How does a small protein grip a surface that is partly oily and partly acidic? This site, on a nucleotidyltransferase domain-containing protein from a Spirochaetaceae bacterium, sets hydrophobic helical side chains beside strands and loops rich in carboxylates. The former favor burial, while the latter need water or a polar partner.

Target: MSGDTTVVVSDEFRADVERAIEVLRSEGAKEIYVFGSIVEPESQRSPSDLDLAVSGLPPERFFHVHGVLLGELEHEFDLVDLDQDSRFVRALREWGTLERVG

Starting design, a 94-residue minibinder: GRRFFQRIFKRLRKMDTKEVLEALRDLIKKVSSSVFENESAAKYVFGFIYAASRRIKDSEDRGRLLRLARDLVERFKKAGVDTERFEWALRDMQ

Computed backbone of the complex, before any changes:
């Protein structure tokens, strides 16, 4: 239910999350998530990155989108393609907390 | 730490072609001397190469950039990194 980033992130990340959603959707992404420190309890108030995960993004657009975000986002970020076949993606899907934001 | 890549990106945007190519070569050497299982760093470095490819027009300089990109992709393949997205981007750069 909750895709509301207000509950789990500060206002300074909110603008970057909204911008990332706009960029990712404009390039064909179907599902957009946040994960990592920004979805953890407020007692861990020092998230260092905006950790983004996406599904449905055409593979050939990944580095184009990554480059746009490099120029537009205020904070450092990671963009993870959930359609990638890797140990990290499998672990994220099995053990991680993914919160849908778009 | 993580502000490292944002700071590098800002510097690269202001560099001329010779400076960009030299900086990327040095960055790739630094990344290659570390554990290649860090996919985030690989994405940033390749992202810098990709961004440079959109600004560099001279065919010889583009050839040098493509050589750097191919070298990085090969090193990541050897380290077991999934390079599908990198290879798509490499094709698009040509």
């Amino acid at each position: 239910m909750s895709g509301d980033t207000t509950v789990v992130v500060s206002d300074e990340f909110r603008a970057d999350v909204e911008r990332a959603i706009e960029v990712l959707r404009s390039e064909g992404a179907k599902e957009i998530y946040v994960f990592g420190s920004i979805v953890e309890p407020e007692s861990q108030r020092s998230p260092s990155d905006l950790d983004l995960a996406v599904s449905g993004l055409p593979p050939e657009r990944f580095f184009h989108v990554h480059g746009v975000l490099l120029g537009e986002l205020e904070h450092e970020f990671d963009l993870v393609d959930l359609d990638q076949d890797s140990r990290f993606v499998r672990a994220l899907r099995e053990w991680g907390t993914l919160e849908r934001v778009g | 730490g993580r502000r490292f890549f944002q700071r590098i990106f800002k510097r690269l945007r202001k560099m001329d072609t010779k400076e960009v190519l030299e900086a990327l070569r040095d960055l790739i050497k630094k990344v290659s001397s570390s554990v290649f299982e860090n996919e985030s760093a690989a994405k940033y470095v390749f992202g810098f190469i990709y961004a440079a490819s959109r600004r560099i027009k001279d065919s010889e300089d583009r050839g040098r950039l493509l050589r750097l990109a191919r070298d990085l992709v090969e090193r990541f393949k050897k380290a077991g990194v999934d390079t599908e997205r990198f290879e798509w981007a490499l094709r698009d750069m040509q």

Every structure and effect on binding here is a computed guess, presumably reasonable but never measured. Each candidate is made from the working design, the best so far, and compared with it.

## Candidate 1

Do G1N and R54Y make the binder hold more tightly or more loosely?

Result: Far more loosely, by prediction. The binder's terminal Gly1 only grazes target Glu76, and its Arg54, in helix 3, only grazes target His64. The candidate cannot be placed confidently on the target, which such faint contacts do not explain. Both substitutions are dropped.

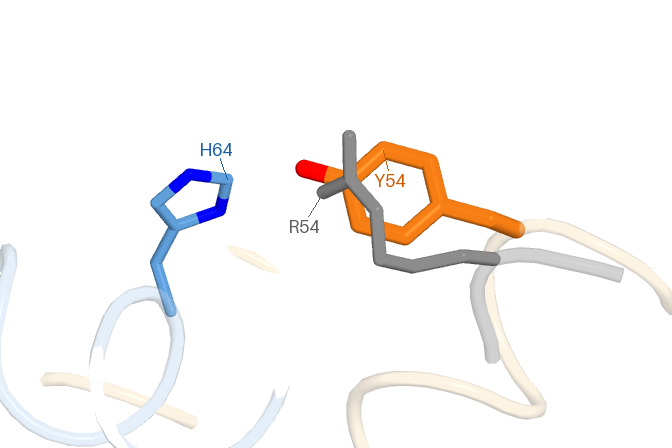
R54Y, laid onto the earlier pose near target His64, with the old side chain gray, the new one orange and the target blue. Each close-up shows one of several predicted models, with close polar atoms joined by dashes; the text goes by what most predictions agree on, which may be fewer bonds.

## Candidate 2

Would W88A be expected to raise or lower binding?

Result: Raise it, the prediction says. In binder helix 5, alanine rests against target Pro59 and Glu60 as tryptophan did, suggesting that the large ring is unnecessary. Elsewhere, binder Gln6 gains a hydrogen bond to the backbone of target Leu73, while binder Arg3 loses one to target Glu76. W88A enters the working design.

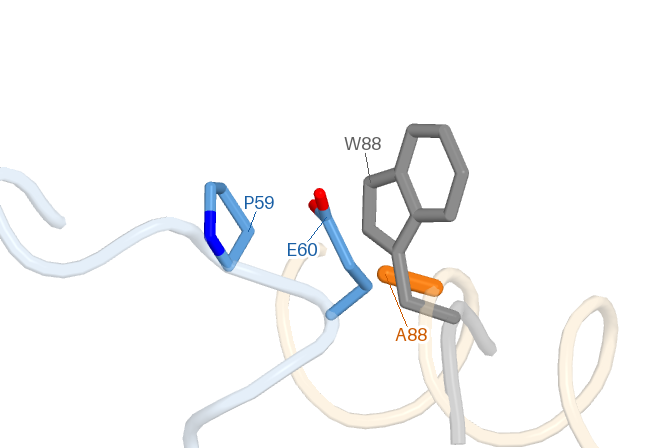
W88A beside target Pro59 and Glu60.

## Candidate 3

Claim: K43R with A89S makes a better binder. Agree or disagree?

Result: Disagree; predicted binding is much worse. Lys43, in binder helix 3, touches target Phe62, pairs with target Asp78 and hydrogen-bonds to the backbone of target Leu79. Ala89, in binder helix 5, brushes target Phe63. Arginine's broader head may fit poorly, or serine's hydroxyl may be costly beside a ring, but no reliable complex emerges to separate these ideas. Neither is kept.

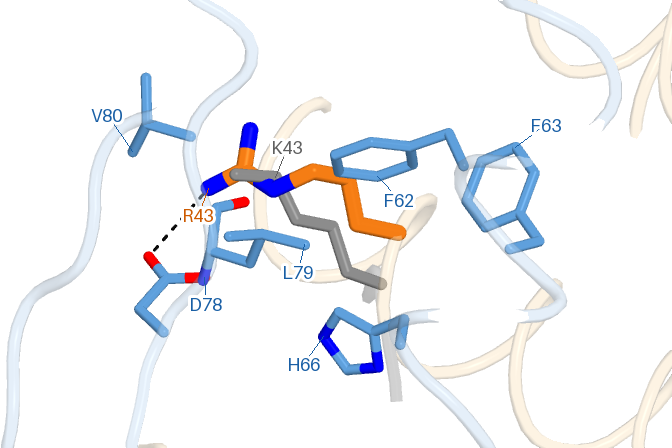
K43R with target Phe62, Asp78 and Leu79.

## Candidate 4

Suppose we swap in R85Y and A89S. Is that an upgrade?

Result: No, a large predicted downgrade. Arg85, in binder helix 5, forms a salt bridge with target Asp81 and lies against the target's Pro59, Phe62 and Gln84. Tyrosine cannot supply that charge, and the candidate's placement becomes uncertain. Yet A89S also appears in the previous loss, so either substitution could be responsible. Both are discarded.

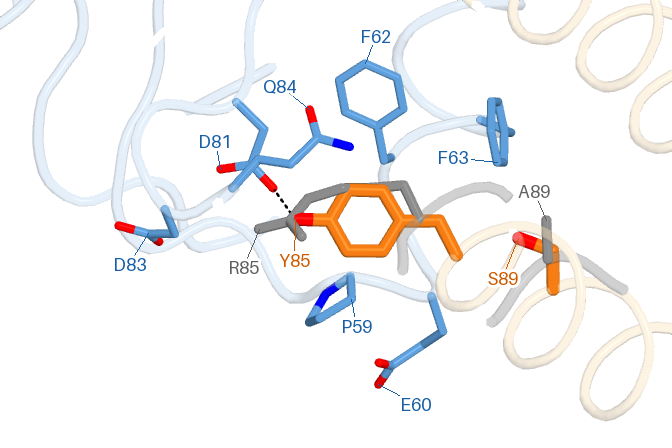
R85Y and A89S near target Pro59, Phe63 and Asp81.

## Candidate 5

Are F4I, F5K and R85E tolerated without loss of affinity?

Result: No, predicted affinity falls steeply. Binder Phe4 and Phe5, in helix 1, make backbone hydrogen bonds to target Glu76, which in principle need no aromatic ring. R85E would put a negative charge beside target Asp81, so repulsion is plausible, though unproven with three changes and no dependable pose. The working design stands.

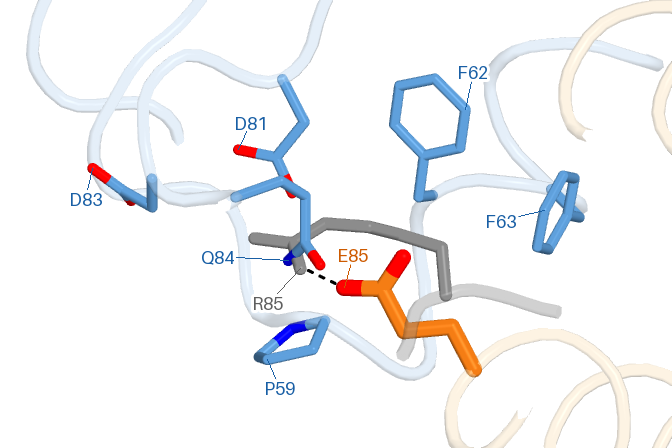
R85E with target Pro59, Phe62, Asp81 and Gln84.

## Candidate 6

Can you tell whether R2K with Y44N tightens or loosens binding?

Result: It loosens predicted binding. Tyr44, in binder helix 3, covers target His66 and Leu70 and hydrogen-bonds to the backbone of target Phe77. The shorter asparagine loses that bond and scarcely reaches the other two. In binder helix 1, Lys2 gains a salt bridge to target Asp49 where arginine made only faint contacts, apparently too little compensation. Neither carries forward.

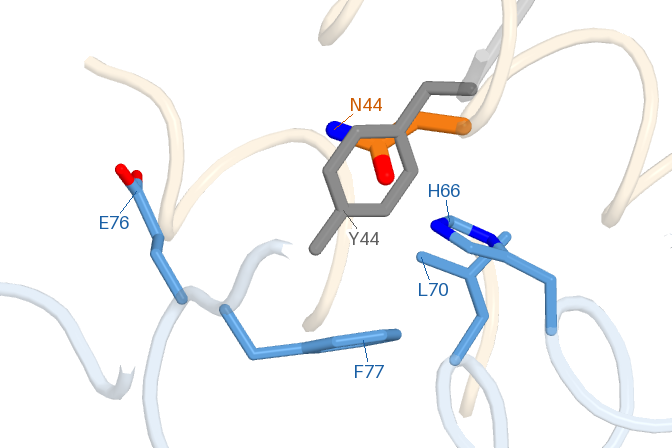
Y44N facing target His66, Leu70 and Phe77.

## Candidate 7

Should G47T and R85N together raise binding or lower it?

Result: They raise it, as modelled. Gly47, in binder helix 3, hardly meets target Phe63, whereas threonine sits against target His66 and hydrogen-bonds to it. Binder Asn85 trades the salt bridge with target Asp81 for a hydrogen bond, keeping contact with the target's Pro59, Phe62 and Gln84. Threonine may fill a gap while asparagine preserves a polar link, though neither is tested alone. Both join the working design.

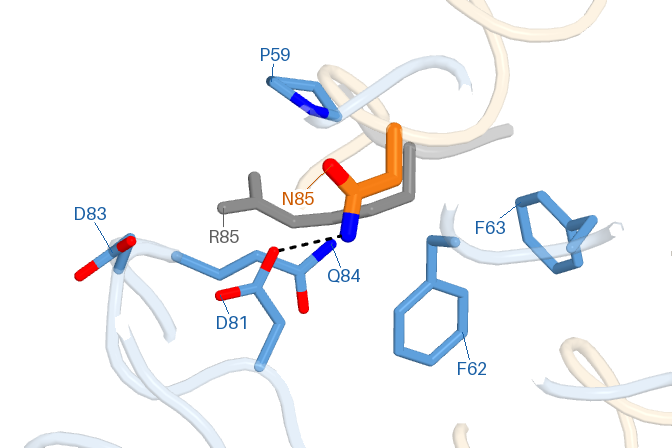
R85N among target Pro59, Phe62, Asp81 and Gln84.

## Candidate 8

Claim: S40F improves the binder. Do you agree?

Result: Disagree; computed binding is about equal. At this position in binder helix 3, serine and phenylalanine alike only skim target Asp78. A ring helps when it buries surface, and this one seems to find little. Serine stays.

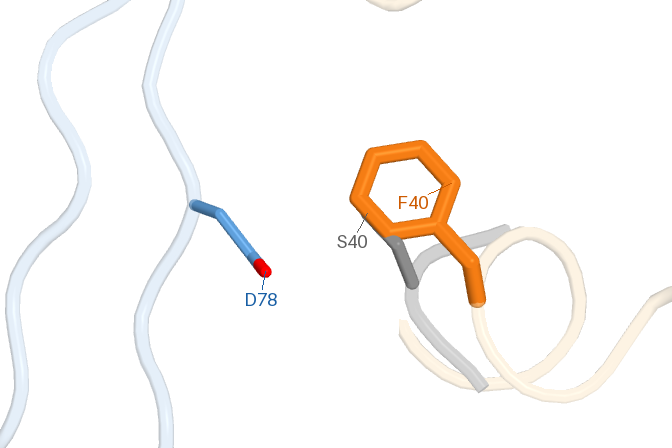
S40F near target Asp78.

## Candidate 9

Suppose K43F, F48D and N85L go in together. Would binding benefit?

Result: No, it is predicted to suffer greatly. The binder gives up its polar partners for target Asp78 and Asp81, and its Phe48, in helix 3 against target Leu70, becomes a carboxylate. Oily groups would face acids and an acid would face oil. That mismatch may explain why no convincing complex forms, but the blame cannot be divided. All are dropped.

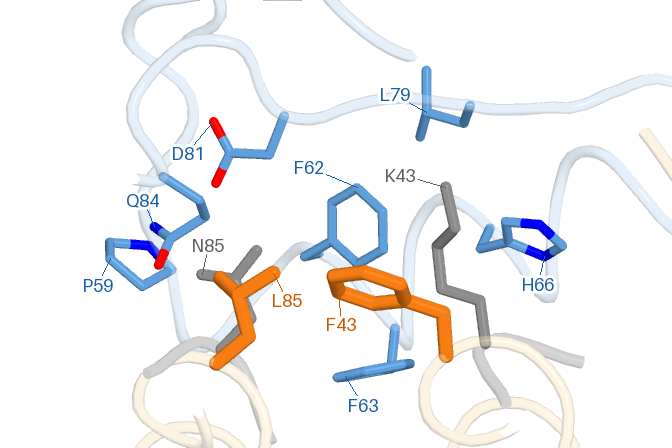
N85L and K43F around target Phe62, Leu79 and Asp81.

## Candidate 10

Can the binder take F9M, S40F and E84R without losing affinity?

Result: Yes, with predicted affinity about unchanged. Phe9, in binder helix 1, spans the target's Gly67, Leu70 and Gly71; methionine keeps only the leucine, which may suffice. Binder Phe40 finds no lasting contact, and binder Arg84, in helix 5, merely brushes target Pro59, as glutamate did, along with target Asp83. None is adopted.

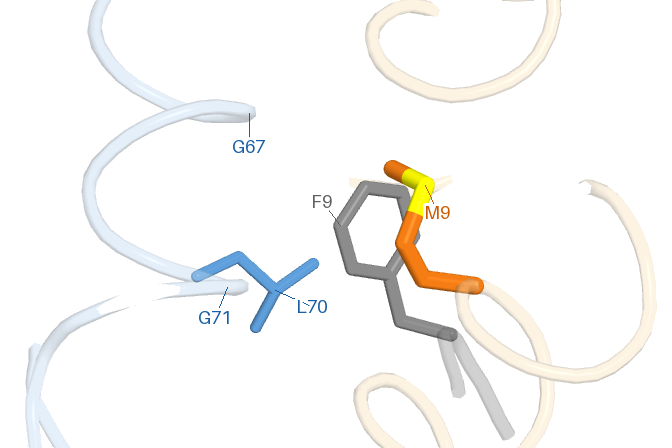
F9M beside target Gly67, Leu70 and Gly71.

## Candidate 11

With G1S, Y44N and D82P, is binding tighter or looser?

Result: Neither; it is predicted to be about the same. Binder position 1 remains marginal. In a binder loop, Pro82 gives up aspartate's hydrogen bond to the backbone of target Asp85 and leans on target Gln84 and Ser86. Y44N again sheds tyrosine's contacts, now without net cost, so the accompanying substitutions or the changed working design may compensate. Nothing carries forward.

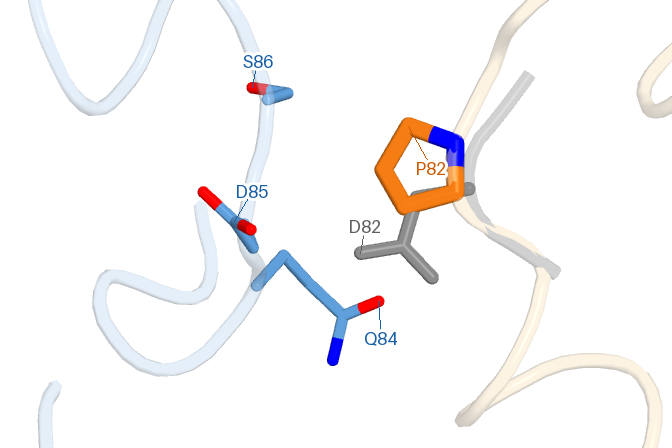
D82P with target Gln84, Asp85 and Ser86.

## Candidate 12

Would you expect G1M, K43I and R54K to raise or lower binding?

Result: Neither; modelled binding holds roughly level. Binder Met1 and Lys54 make no stable contact. Binder Ile43 loses lysine's salt bridge and hydrogen bond but nestles against the target's Phe62, Phe63 and His66, so hydrophobic contact may stand in for polar bonds. The working design is unchanged.

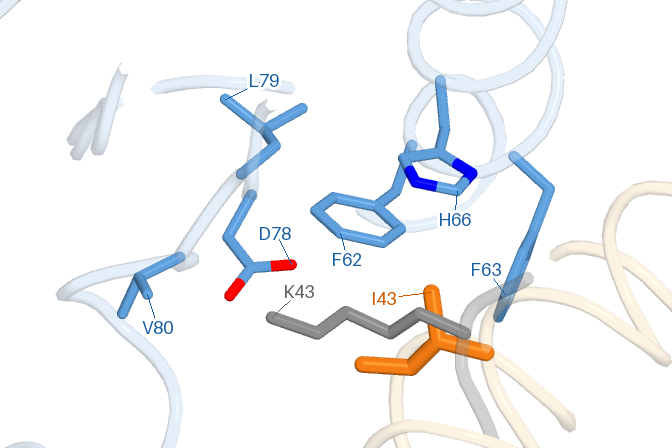
K43I among target Phe62, Phe63, His66 and Asp78.

## Candidate 13

Claim: F9P with F46Y beats the working design. Agree or disagree?

Result: Disagree; it is predicted to bind far worse. Proline lacks a backbone NH and may distort binder helix 1 where it meets target Leu70. F46Y adds a hydroxyl to a ring in binder helix 3 that lies against target Phe63. Without a trustworthy pose, either explanation remains conjecture. Both phenylalanines stay.

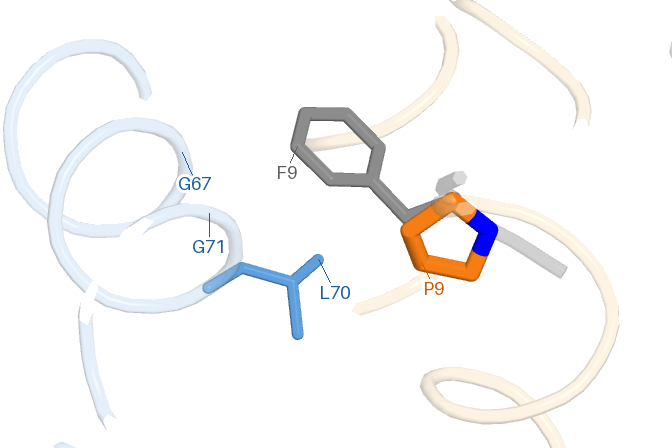
F9P, laid onto the earlier pose, with target Gly67, Leu70 and Gly71.

## Candidate 14

Suppose the substitutions are F46L, F48E and A89M. An upgrade?

Result: No, a large computed downgrade. Binder Leu46 and Met89 both maintain contact with target Phe63, but binder Glu48 loses phenylalanine's hold on target Leu70. Binder Phe9 also slips off target Gly67 and Gly71. An acid at binder position 48 now accompanies two large losses, which is suggestive, though it is never isolated. None is kept.

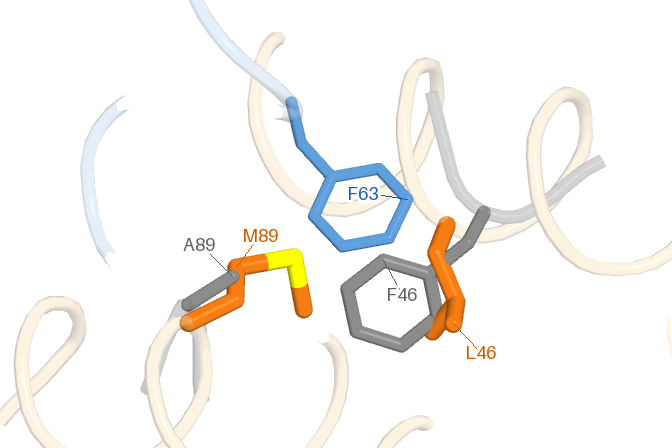
A89M and F46L beside target Phe63.

## Candidate 15

Are S40F, E84R and F86S tolerated together?

Result: Yes, and predicted affinity even improves. Binder Arg84 rests on target Pro59 and forms a salt bridge with target Asp81, which glutamate could not. Ser86, in binder helix 5, still contacts target Phe63, while binder Phe40 only skims target Asp78. Candidate 10 carries S40F and E84R without that bridge or any gain, so removing the bulky binder Phe86 may let arginine settle, although that comparison also involves F9M. All three enter the working design.

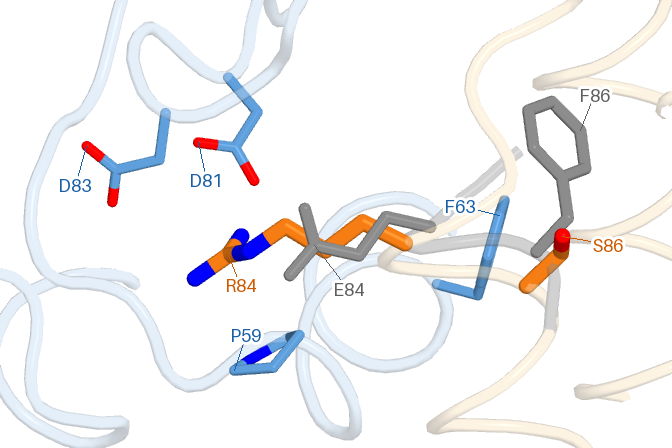
E84R and F86S with target Pro59, Phe63, Asp81 and Asp83.

## Candidate 16

Does K43I alone give tighter or looser binding?

Result: Neither; the candidate is predicted to bind about as well. Binder Ile43 forfeits lysine's bonds to target Asp78 and Leu79 and only lightly touches the target's Phe62, Phe63 and His66. Binder helix 1 regains two hydrogen bonds, and binder Phe40 meets target Val80, perhaps offsetting the loss. Lysine stays, although it appears dispensable.

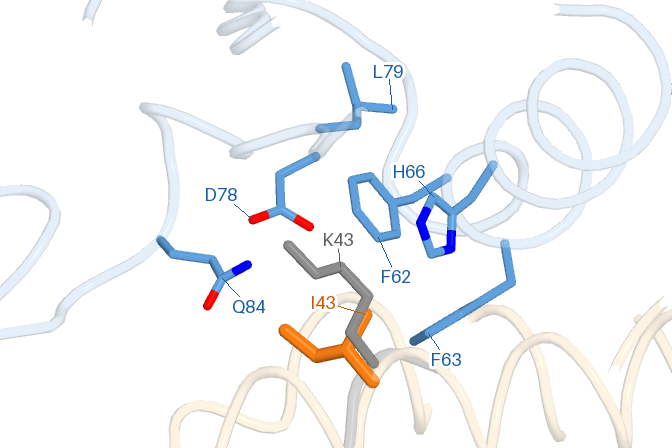
K43I near target Phe62, His66, Asp78 and Leu79.

## What does this target want?

The best design is candidate 15, carrying S40F, G47T, E84R, R85N, F86S and W88A. It is predicted to bind far better than the start, with a confidently modelled interface.

Final design: GRRFFQRIFKRLRKMDTKEVLEALRDLIKKVSSSVFENEFAAKYVFTFIYAASRRIKDSEDRGRLLRLARDLVERFKKAGVDTRNSEAALRDMQ

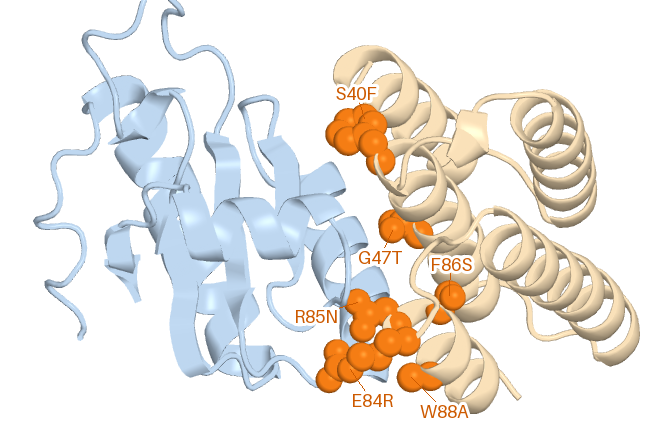
The final complex, with the target pale blue, the binder pale orange and the side chains that differ from the start as orange spheres.

The predictions favor hydrophobic cover for the target's helical surface: binder Phe46 and Tyr50 on target Phe63, and binder Phe9 and Tyr44 on target Leu70. Methionine can serve at binder position 9, and the need for tyrosine at 44 seems to depend on context. Binder Thr47 offers a small hydrogen-bonding partner to target His66.

For the target's acids, they favor positive or hydrogen-bonding side chains. Binder Arg84 and Asn85 share target Asp81, while in the final model binder Arg2 pairs with target Asp49, Asp51 and Asp78, and binder Arg3 with target Glu76. Binder position 43 accepts lysine or isoleucine, and small residues suit binder positions 86 and 88.

On the binder, the predictions disfavor acids at 48, proline at 9, serine at 89, arginine or phenylalanine at 43, and glutamate, tyrosine or leucine at 85. Each of these warnings comes from combined substitutions, so none is established alone.